# Shaping a nanobody against a response regulatory domain

An exposed tyrosine stood at one edge of the binding site on the target, a response regulatory domain-containing protein from unclassified Candidatus Omnitrophota. Beside it ran a helical surface of small hydrophobic side chains and scattered charges. All structures and binding changes described here were predicted, not measured.

Target sequence: MKAKILIIDDSADFRAQVKEYFKMHDLDVETFEAGTAEMGVAKASCVRPDIVLMDIHLPHGNGLEATKYIKEENPDCDVIVLTMLDVEVFRQAAQNAAVTDFIGKSEIYERLLPSVERCLRTVKNKK

Starting nanobody, the first lead: QVQLAESGGGLVQAGGSLRLSCAASGRLSDDWLLGWFRQAPGKERDFVAGITWKDDETYYADSVKGRFTITRDNYKNTLYLQMDSLKPEDTAVYYCKGINAGGFRDKIEQVWGQGTLVTVSS

This is the structural model for those sequences.
């Protein structure tokens, strides 16, 4: 079975770029999308993704709160936070949400694929 | 309270088609996600297809893409699953689920239907 990745970000263009980036690197994953934290939580409950890519700067400012909820319902889900904001400003808050990795959106082409691949190796070992 | 009732299951030959219905009673607001799940004998319940109530965005498991189509009728408050090119491995009890996460900080409302059996013979 393919690993499942849920992308939670309010920008449809950004979500499309991430999906294309995965396709360009032949990452064999099933992708799902949500444009709000609320729909992201609902889809995570339905789909039970292995990895969530979470934009912390969502409408209503509730991405870290959504992360905590997703991890409580499914502790095996890896959550990778993506942010346009200064990573150091949010680092302490992300620790409390049990975030697997914290990546600036300007760093995606350097850091996202390695982080996802690490998570995918962990998923296979847990199954 | 929202309640869901599935119908339309039955026996069909491989390669055939079947359409499932899920009638919802109660109000479905913009924060609802509705979907279909299935449970094959001895297996866990798996996601099949979902649709957002607000935007009609549809999402499918890879195993059914191109063969199954989820739709809804707002007037009838009903969710549908059109299943084409059926295979024996599609044999399962199919469940309708609704989830409202508009207030996930509070209580998430989740509702399941009773299930309808689909058997695909070779």
């Amino acid at each position: 079975m393919k690993a499942k990745i849920l992308i939670i970000d309010d920008s449809a263009d950004f979500r499309a770029q991430v999906k294309e980036y995965f396709k360009m690197h032949d990452l064999d994953v099933e992708t799902f999308e949500a444009g709000t934290a609320e729909m992201g939580v609902a889809k995570a409950s339905c789909v039970r993704p292995d990895i969530v890519l979470m934009d912390i700067h969502l409408p209503h400012g509730n991405g870290l709160e959504a992360t905590k909820y997703i991890k409580e319902e499914n502790p095996d889900c890896d959550v990778i936070v993506l942010t346009m904001l200064d990573v150091e400003v949010f680092r302490q808050a992300a620790q409390n949400a049990a975030v697997t990795d914290f990546i600036g959106k300007s760093e995606i082409y350097e850091r996202l694929l390695p982080s996802v691949e690490r998570c995918l190796r962990t998923v296979k070992n847990k199954k | 309270q929202v309640q869901l009732a599935e119908s339309g299951g039955g026996l069909v030959q491989a390669g055939g088609s079947l359409r499932l219905s899920c009638a919802a009673s109660g109000r479905l607001s913009d924060d609802w996600l509705l979907g279909w799940f299935r449970q094959a004998p001895g297996k866990e319940r798996d996601f099949v297809a979902g649709i957002t109530w607000k935007d009609d965005e549809t999402y499918y498991a890879d195993s059914v893409k191109g063969r199954f189509t989820i739709t809804r009728d707002n007037y009838k408050n009903t969710l549908y699953l059109q299943m084409d090119s059926l295979k024996p491995e599609d044999t399962a009890v199919y469940y309708c689920k609704g989830i409202n996460a508009g207030g996930f900080r509070d209580k998430i409302e989740q509702v399941w239907g009773q299930g309808t059996l689909v058997t695909v013979s070779s």

Numbering runs sequentially along each chain rather than by an antibody scheme, and all mutations were in the binder. Initially, its CDR3 loop reached target Val41, Glu65 and Tyr69, while CDR1 and CDR2 met target Met39 and Lys43.

## 1. D30E, G102S, F104Y, R105N

Grafting D30E, G102S, F104Y and R105N onto the starting nanobody loosened its predicted grip. No reliable pose emerged. Asparagine could not keep binder Arg105's salt bridge to target Glu65, a possible cost, but no single mutation could be blamed.

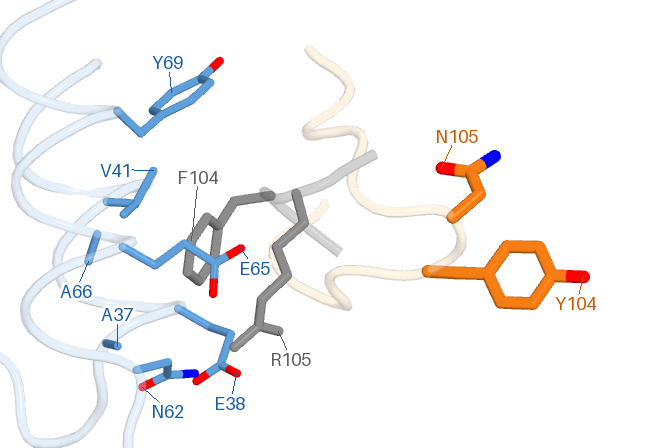
F104Y and R105N overlaid on the earlier pose near target Val41 and Glu65, with old side chains gray, new ones orange and target residues blue. Throughout, dashed lines are the polar contacts of just the one model drawn; the text counts only contacts that most of the models share.

## 2. W32A, L33F, A101L

The computed outcome of W32A, L33F and A101L was no real change in binding. The pose shifted: binder Phe33 kept target Ala42 but traded Met39 and Lys43 for Cys46. Binder position 101 lost its contact, and position 32 remained free. Gains and losses apparently cancelled.

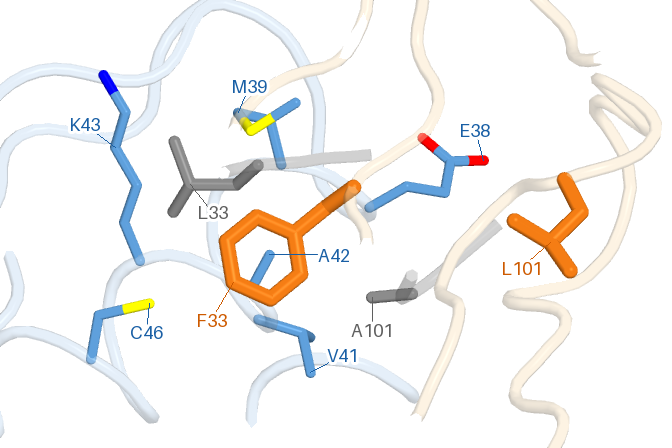
L33F and A101L beside target Met39, Ala42 and Cys46.

## 3. I108L

According to the structural model, I108L greatly increased binding, and this variant became the current lead. Isoleucine had rested against target Tyr69. Leucine kept that contact, reached target Val41 and added a backbone hydrogen bond to Tyr69. Binder Phe104 also gained Tyr69, although Arg105 let go of target Glu65. Leucine branches one carbon farther from the backbone than isoleucine, which probably let the loop settle more snugly.

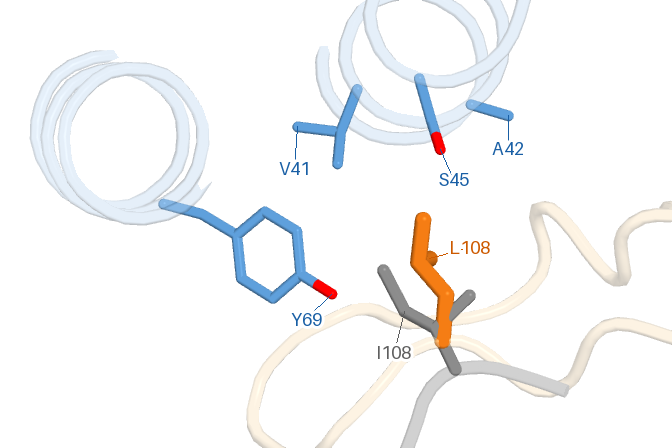
I108L beside target Val41 and Tyr69.

## 4. L33R, T52D, E57N, Q110R

Adding L33R, T52D, E57N and Q110R to the current lead sharply weakened its modelled hold. The variant could not be placed reliably. It removed binder Glu57's salt bridge to target Lys43, put a positive charge near that lysine and set an acid by the target's nonpolar Met39, all plausible penalties.

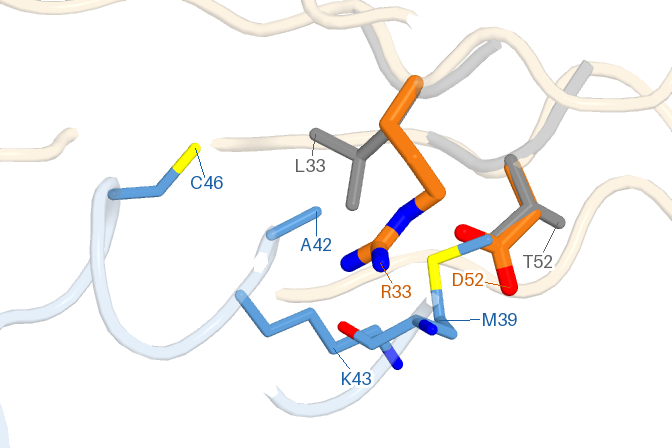
L33R and T52D overlaid on the earlier pose near target Met39 and Lys43.

## 5. D106Y

The result of D106Y was a predicted loss of binding. Aspartate had only grazed target Tyr69, whereas tyrosine spread over target Ala37, Val41 and their neighbours, the patch used by binder Phe104. Binder Leu108 lost its backbone hydrogen bond, suggesting that the new contacts came at the expense of a better loop arrangement.

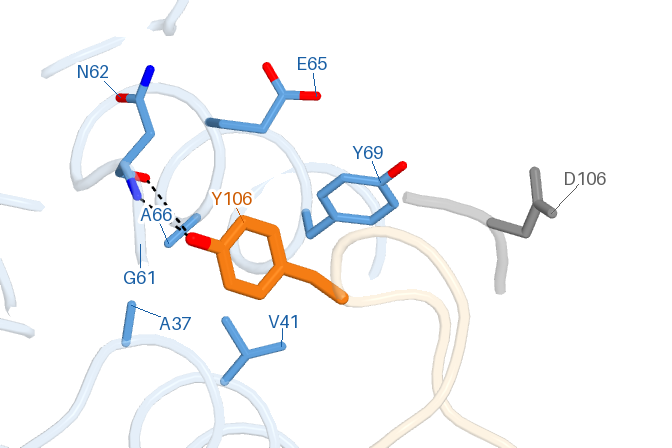
D106Y near target Ala37, Val41 and Tyr69, with the old binder overlaid on the new pose.

## 6. E57D, G103Q, L108I

In the model, E57D, G103Q and L108I strongly decreased binding. The pose was uncertain. Restoring isoleucine undid the earlier favorable swap, while shortening the acid facing target Lys43 and replacing a flexible glycine may have added to the cost.

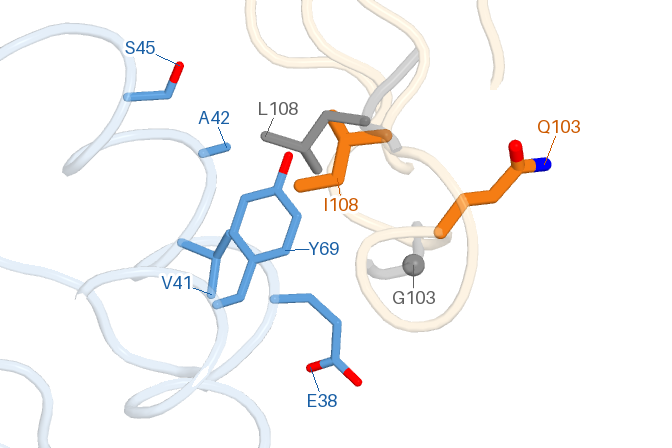
L108I and G103Q near target Glu38, Val41 and Tyr69.

## 7. Y59E, R105L, D106P, L108F

Grafting Y59E, R105L, D106P and L108F onto the current lead greatly loosened its predicted grip. No dependable pose remained. Binder Tyr59 had lain against target Phe32 and Lys43, so losing its ring may have hurt, as may stiffening or crowding CDR3.

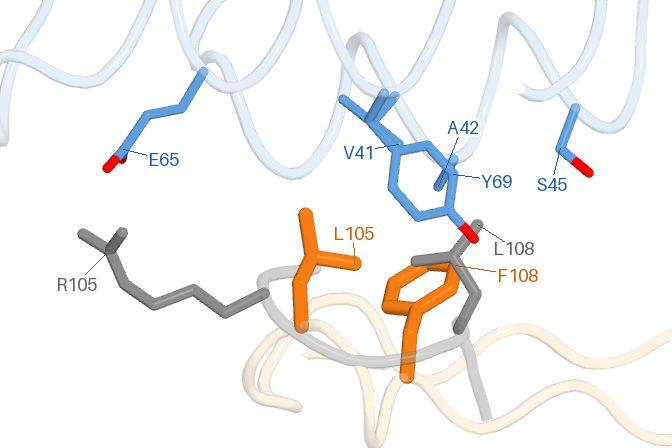
L108F and R105L overlaid on the earlier pose near target Val41, Glu65 and Tyr69.

## 8. K54R, A101G, G103R, F104Y

The outcome of K54R, A101G, G103R and F104Y was a loss of computed binding. Neither arginine found a steady partner, and binder Gly101 only brushed target Met39, where alanine had packed. Binder Tyr104 covered less of the target than phenylalanine, and Leu108 lost its backbone hydrogen bond. These effects could not be separated.

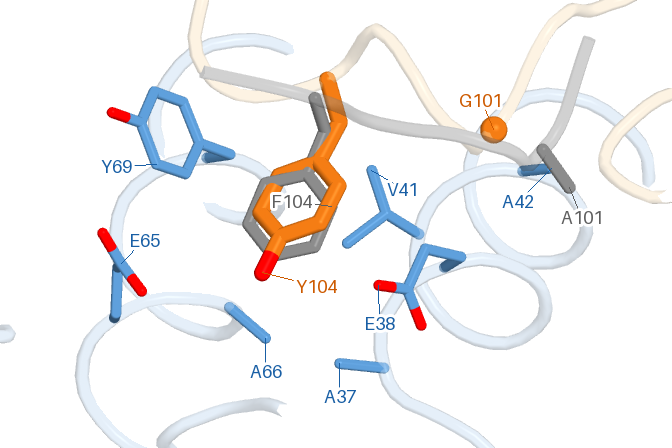
F104Y and A101G beside target Ala37, Glu38 and Val41.

## 9. Q110K

According to the model, Q110K left binding essentially unaffected, and the variant was set aside. Glutamine had skimmed target Ser45 and Glu73; lysine formed a hydrogen bond to the first and a salt bridge to the second. The cost of shedding water, or binder Phe104's lost contact with target Tyr69, may have offset these bonds.

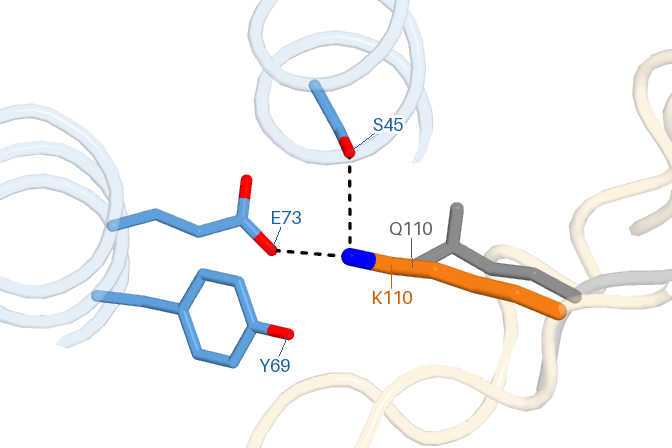
Q110K beside target Ser45 and Glu73.

## 10. L33Y, A101E, F104H, R105K

Introducing L33Y, A101E, F104H and R105K severely weakened the expected hold on the target. Without a trustworthy pose, the causes stayed tentative. Histidine offered a more polar ring to the patch around target Val41, and binder Glu101 brought a like charge near target Glu38.

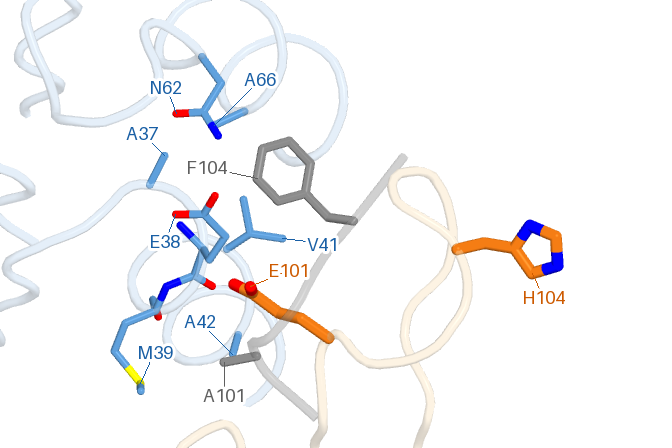
F104H and A101E overlaid on the earlier pose near target Glu38, Met39 and Val41.

## 11. T52V, W53V, F104Y, Q110K

Together, T52V, W53V, F104Y and Q110K gave a predicted gain in binding, and all joined I108L in the current lead. Binder Val52 met target Met39 as threonine had, perhaps suiting it better without a hydroxyl, while position 53 still made no steady contact. Binder Tyr104 lay against target Ala37, Glu38, Val41 and Tyr69, and Lys110 again bonded to target Ser45 and Glu73. Since Q110K alone had been neutral, the gain probably needed at least one of the other mutations.

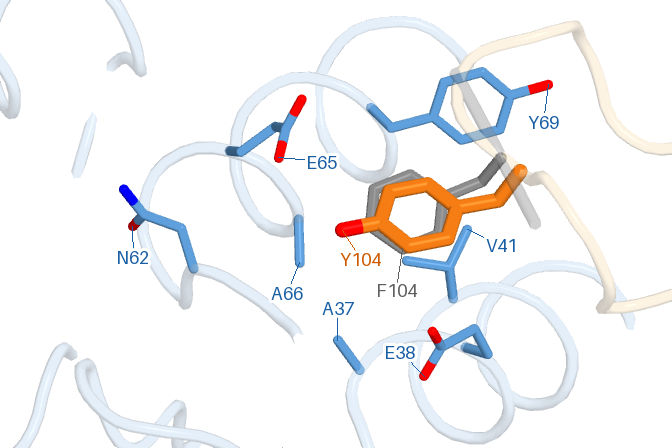
F104Y among target Ala37, Glu38, Val41 and Tyr69.

## 12. D56G, D106R, K107G

In the structural model, D56G, D106R and K107G increased binding, and all were carried into the current lead. None of these positions touched the target steadily, before or after. Binder Leu108 gained target Ala42, but the contacts did not otherwise explain the improvement.

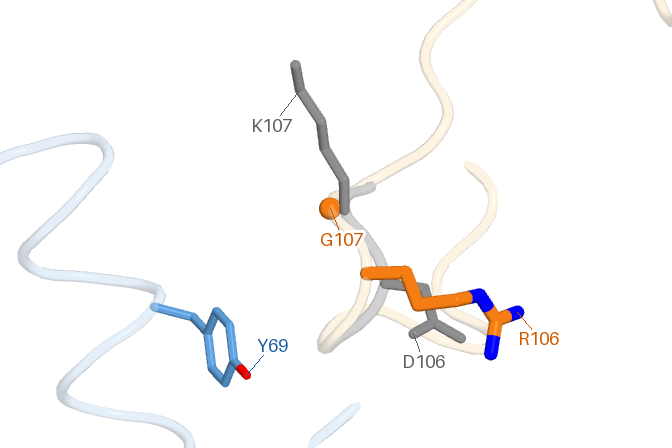
K107G and D106R near target Tyr69.

## 13. Y104K

Placing Y104K in the current lead greatly loosened its computed grip. Lysine gave up the ring's contacts with target Ala37, Glu38 and Val41 and scarcely reached Tyr69. Binder Arg105, which had regained its salt bridge to target Glu65, lost it again. Despite the surrounding acids, this patch appeared to prefer a broad ring to a flexible positive side chain.

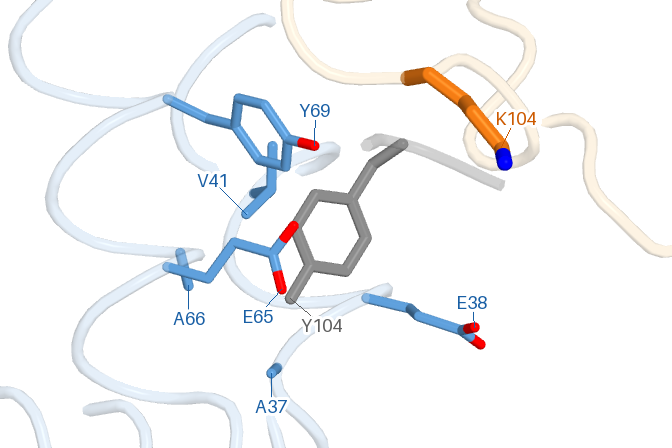
Y104K beside target Glu38, Val41 and Tyr69.

## 14. L33Y, Y59P, Y104T, L108Y

The outcome of L33Y, Y59P, Y104T and L108Y was a large predicted loss of binding. No convincing pose was found. The binder lost the rings lying on target Phe32 and Val41, and its interface leucines became bulkier tyrosines, probably spoiling the fit in several places.

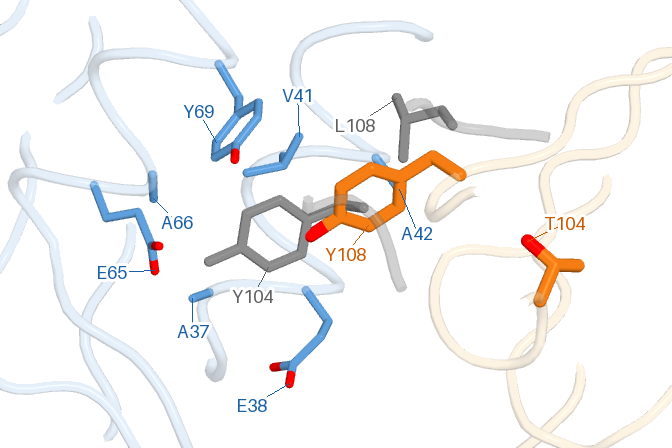
L108Y and Y104T overlaid on the earlier pose near target Val41, Ala42 and Tyr69.

## 15. Y59H, R105Y, L108I

As modelled, Y59H, R105Y and L108I steeply decreased binding. Placement was unreliable, but tyrosine lacked the charge that had paired binder Arg105 with target Glu65, and isoleucine had already fared worse than leucine at binder position 108.

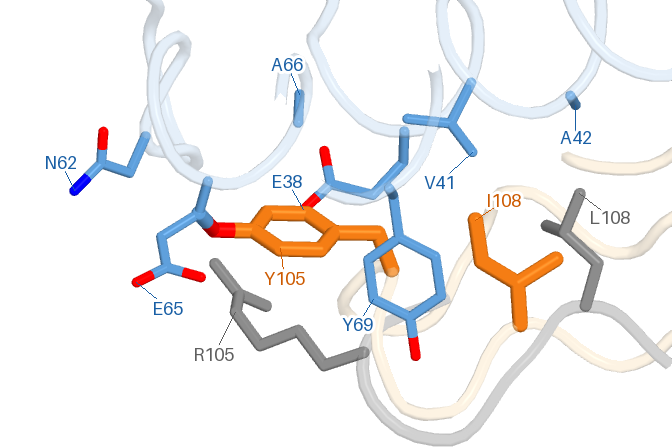
R105Y and L108I near target Val41, Glu65 and Tyr69.

## 16. D30G, A101E, Y104F, R105G

Grafting D30G, A101E, Y104F and R105G onto the current lead left its predicted grip far weaker. The pose was unresolved. Phenylalanine had served at binder position 104 in earlier leads, so likelier causes were the new acid near target Glu38 and the removal of the arginine paired with target Glu65.

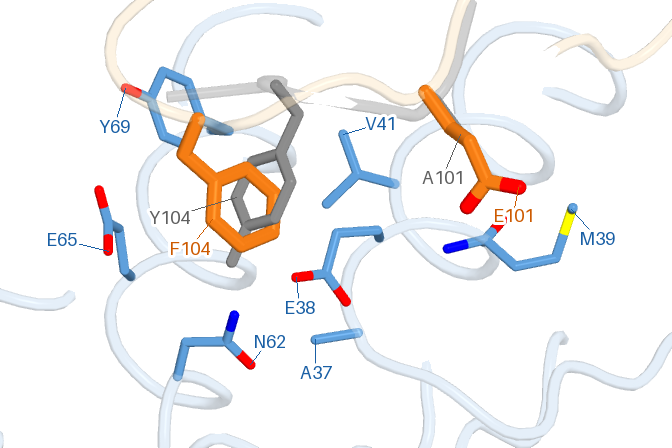
Y104F and A101E near target Glu38, Met39 and Val41.

## The resulting design

The best design was variant 12, carrying T52V, W53V, D56G, F104Y, D106R, K107G, I108L and Q110K. It was predicted to bind far better than the starting nanobody, with a confidently modelled interface.

Final sequence: QVQLAESGGGLVQAGGSLRLSCAASGRLSDDWLLGWFRQAPGKERDFVAGIVVKDGETYYADSVKGRFTITRDNYKNTLYLQMDSLKPEDTAVYYCKGINAGGYRRGLEKVWGQGTLVTVSS

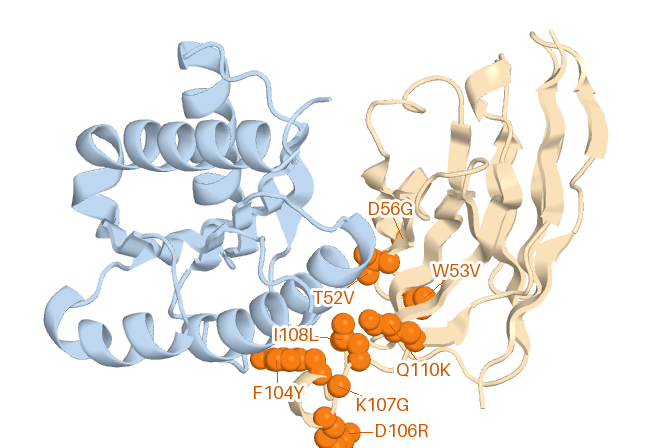
The final complex, with the target pale blue, the binder pale orange and side chains that differ from the start as orange spheres.

## What this target wants

The predictions favored shape-matched packing around target Val41 and Tyr69. Single mutations gave the clearest evidence: leucine over isoleucine at binder position 108, and an aromatic ring over lysine at 104. A tyrosine at 106, intruding on the same patch, was disfavored.

Less directly, they favored modest nonpolar side chains at binder positions 33, 52 and 101 around target Met39, and binder Tyr59 against target Phe32. Binder Glu57, Arg105 and Lys110 complemented target Lys43, Glu65 and Glu73 respectively, although Lys110 brought no gain alone. Changes to avoid, judged only from combined mutations, were an acid at binder position 101 and the replacement of Glu57, Tyr59 or Arg105.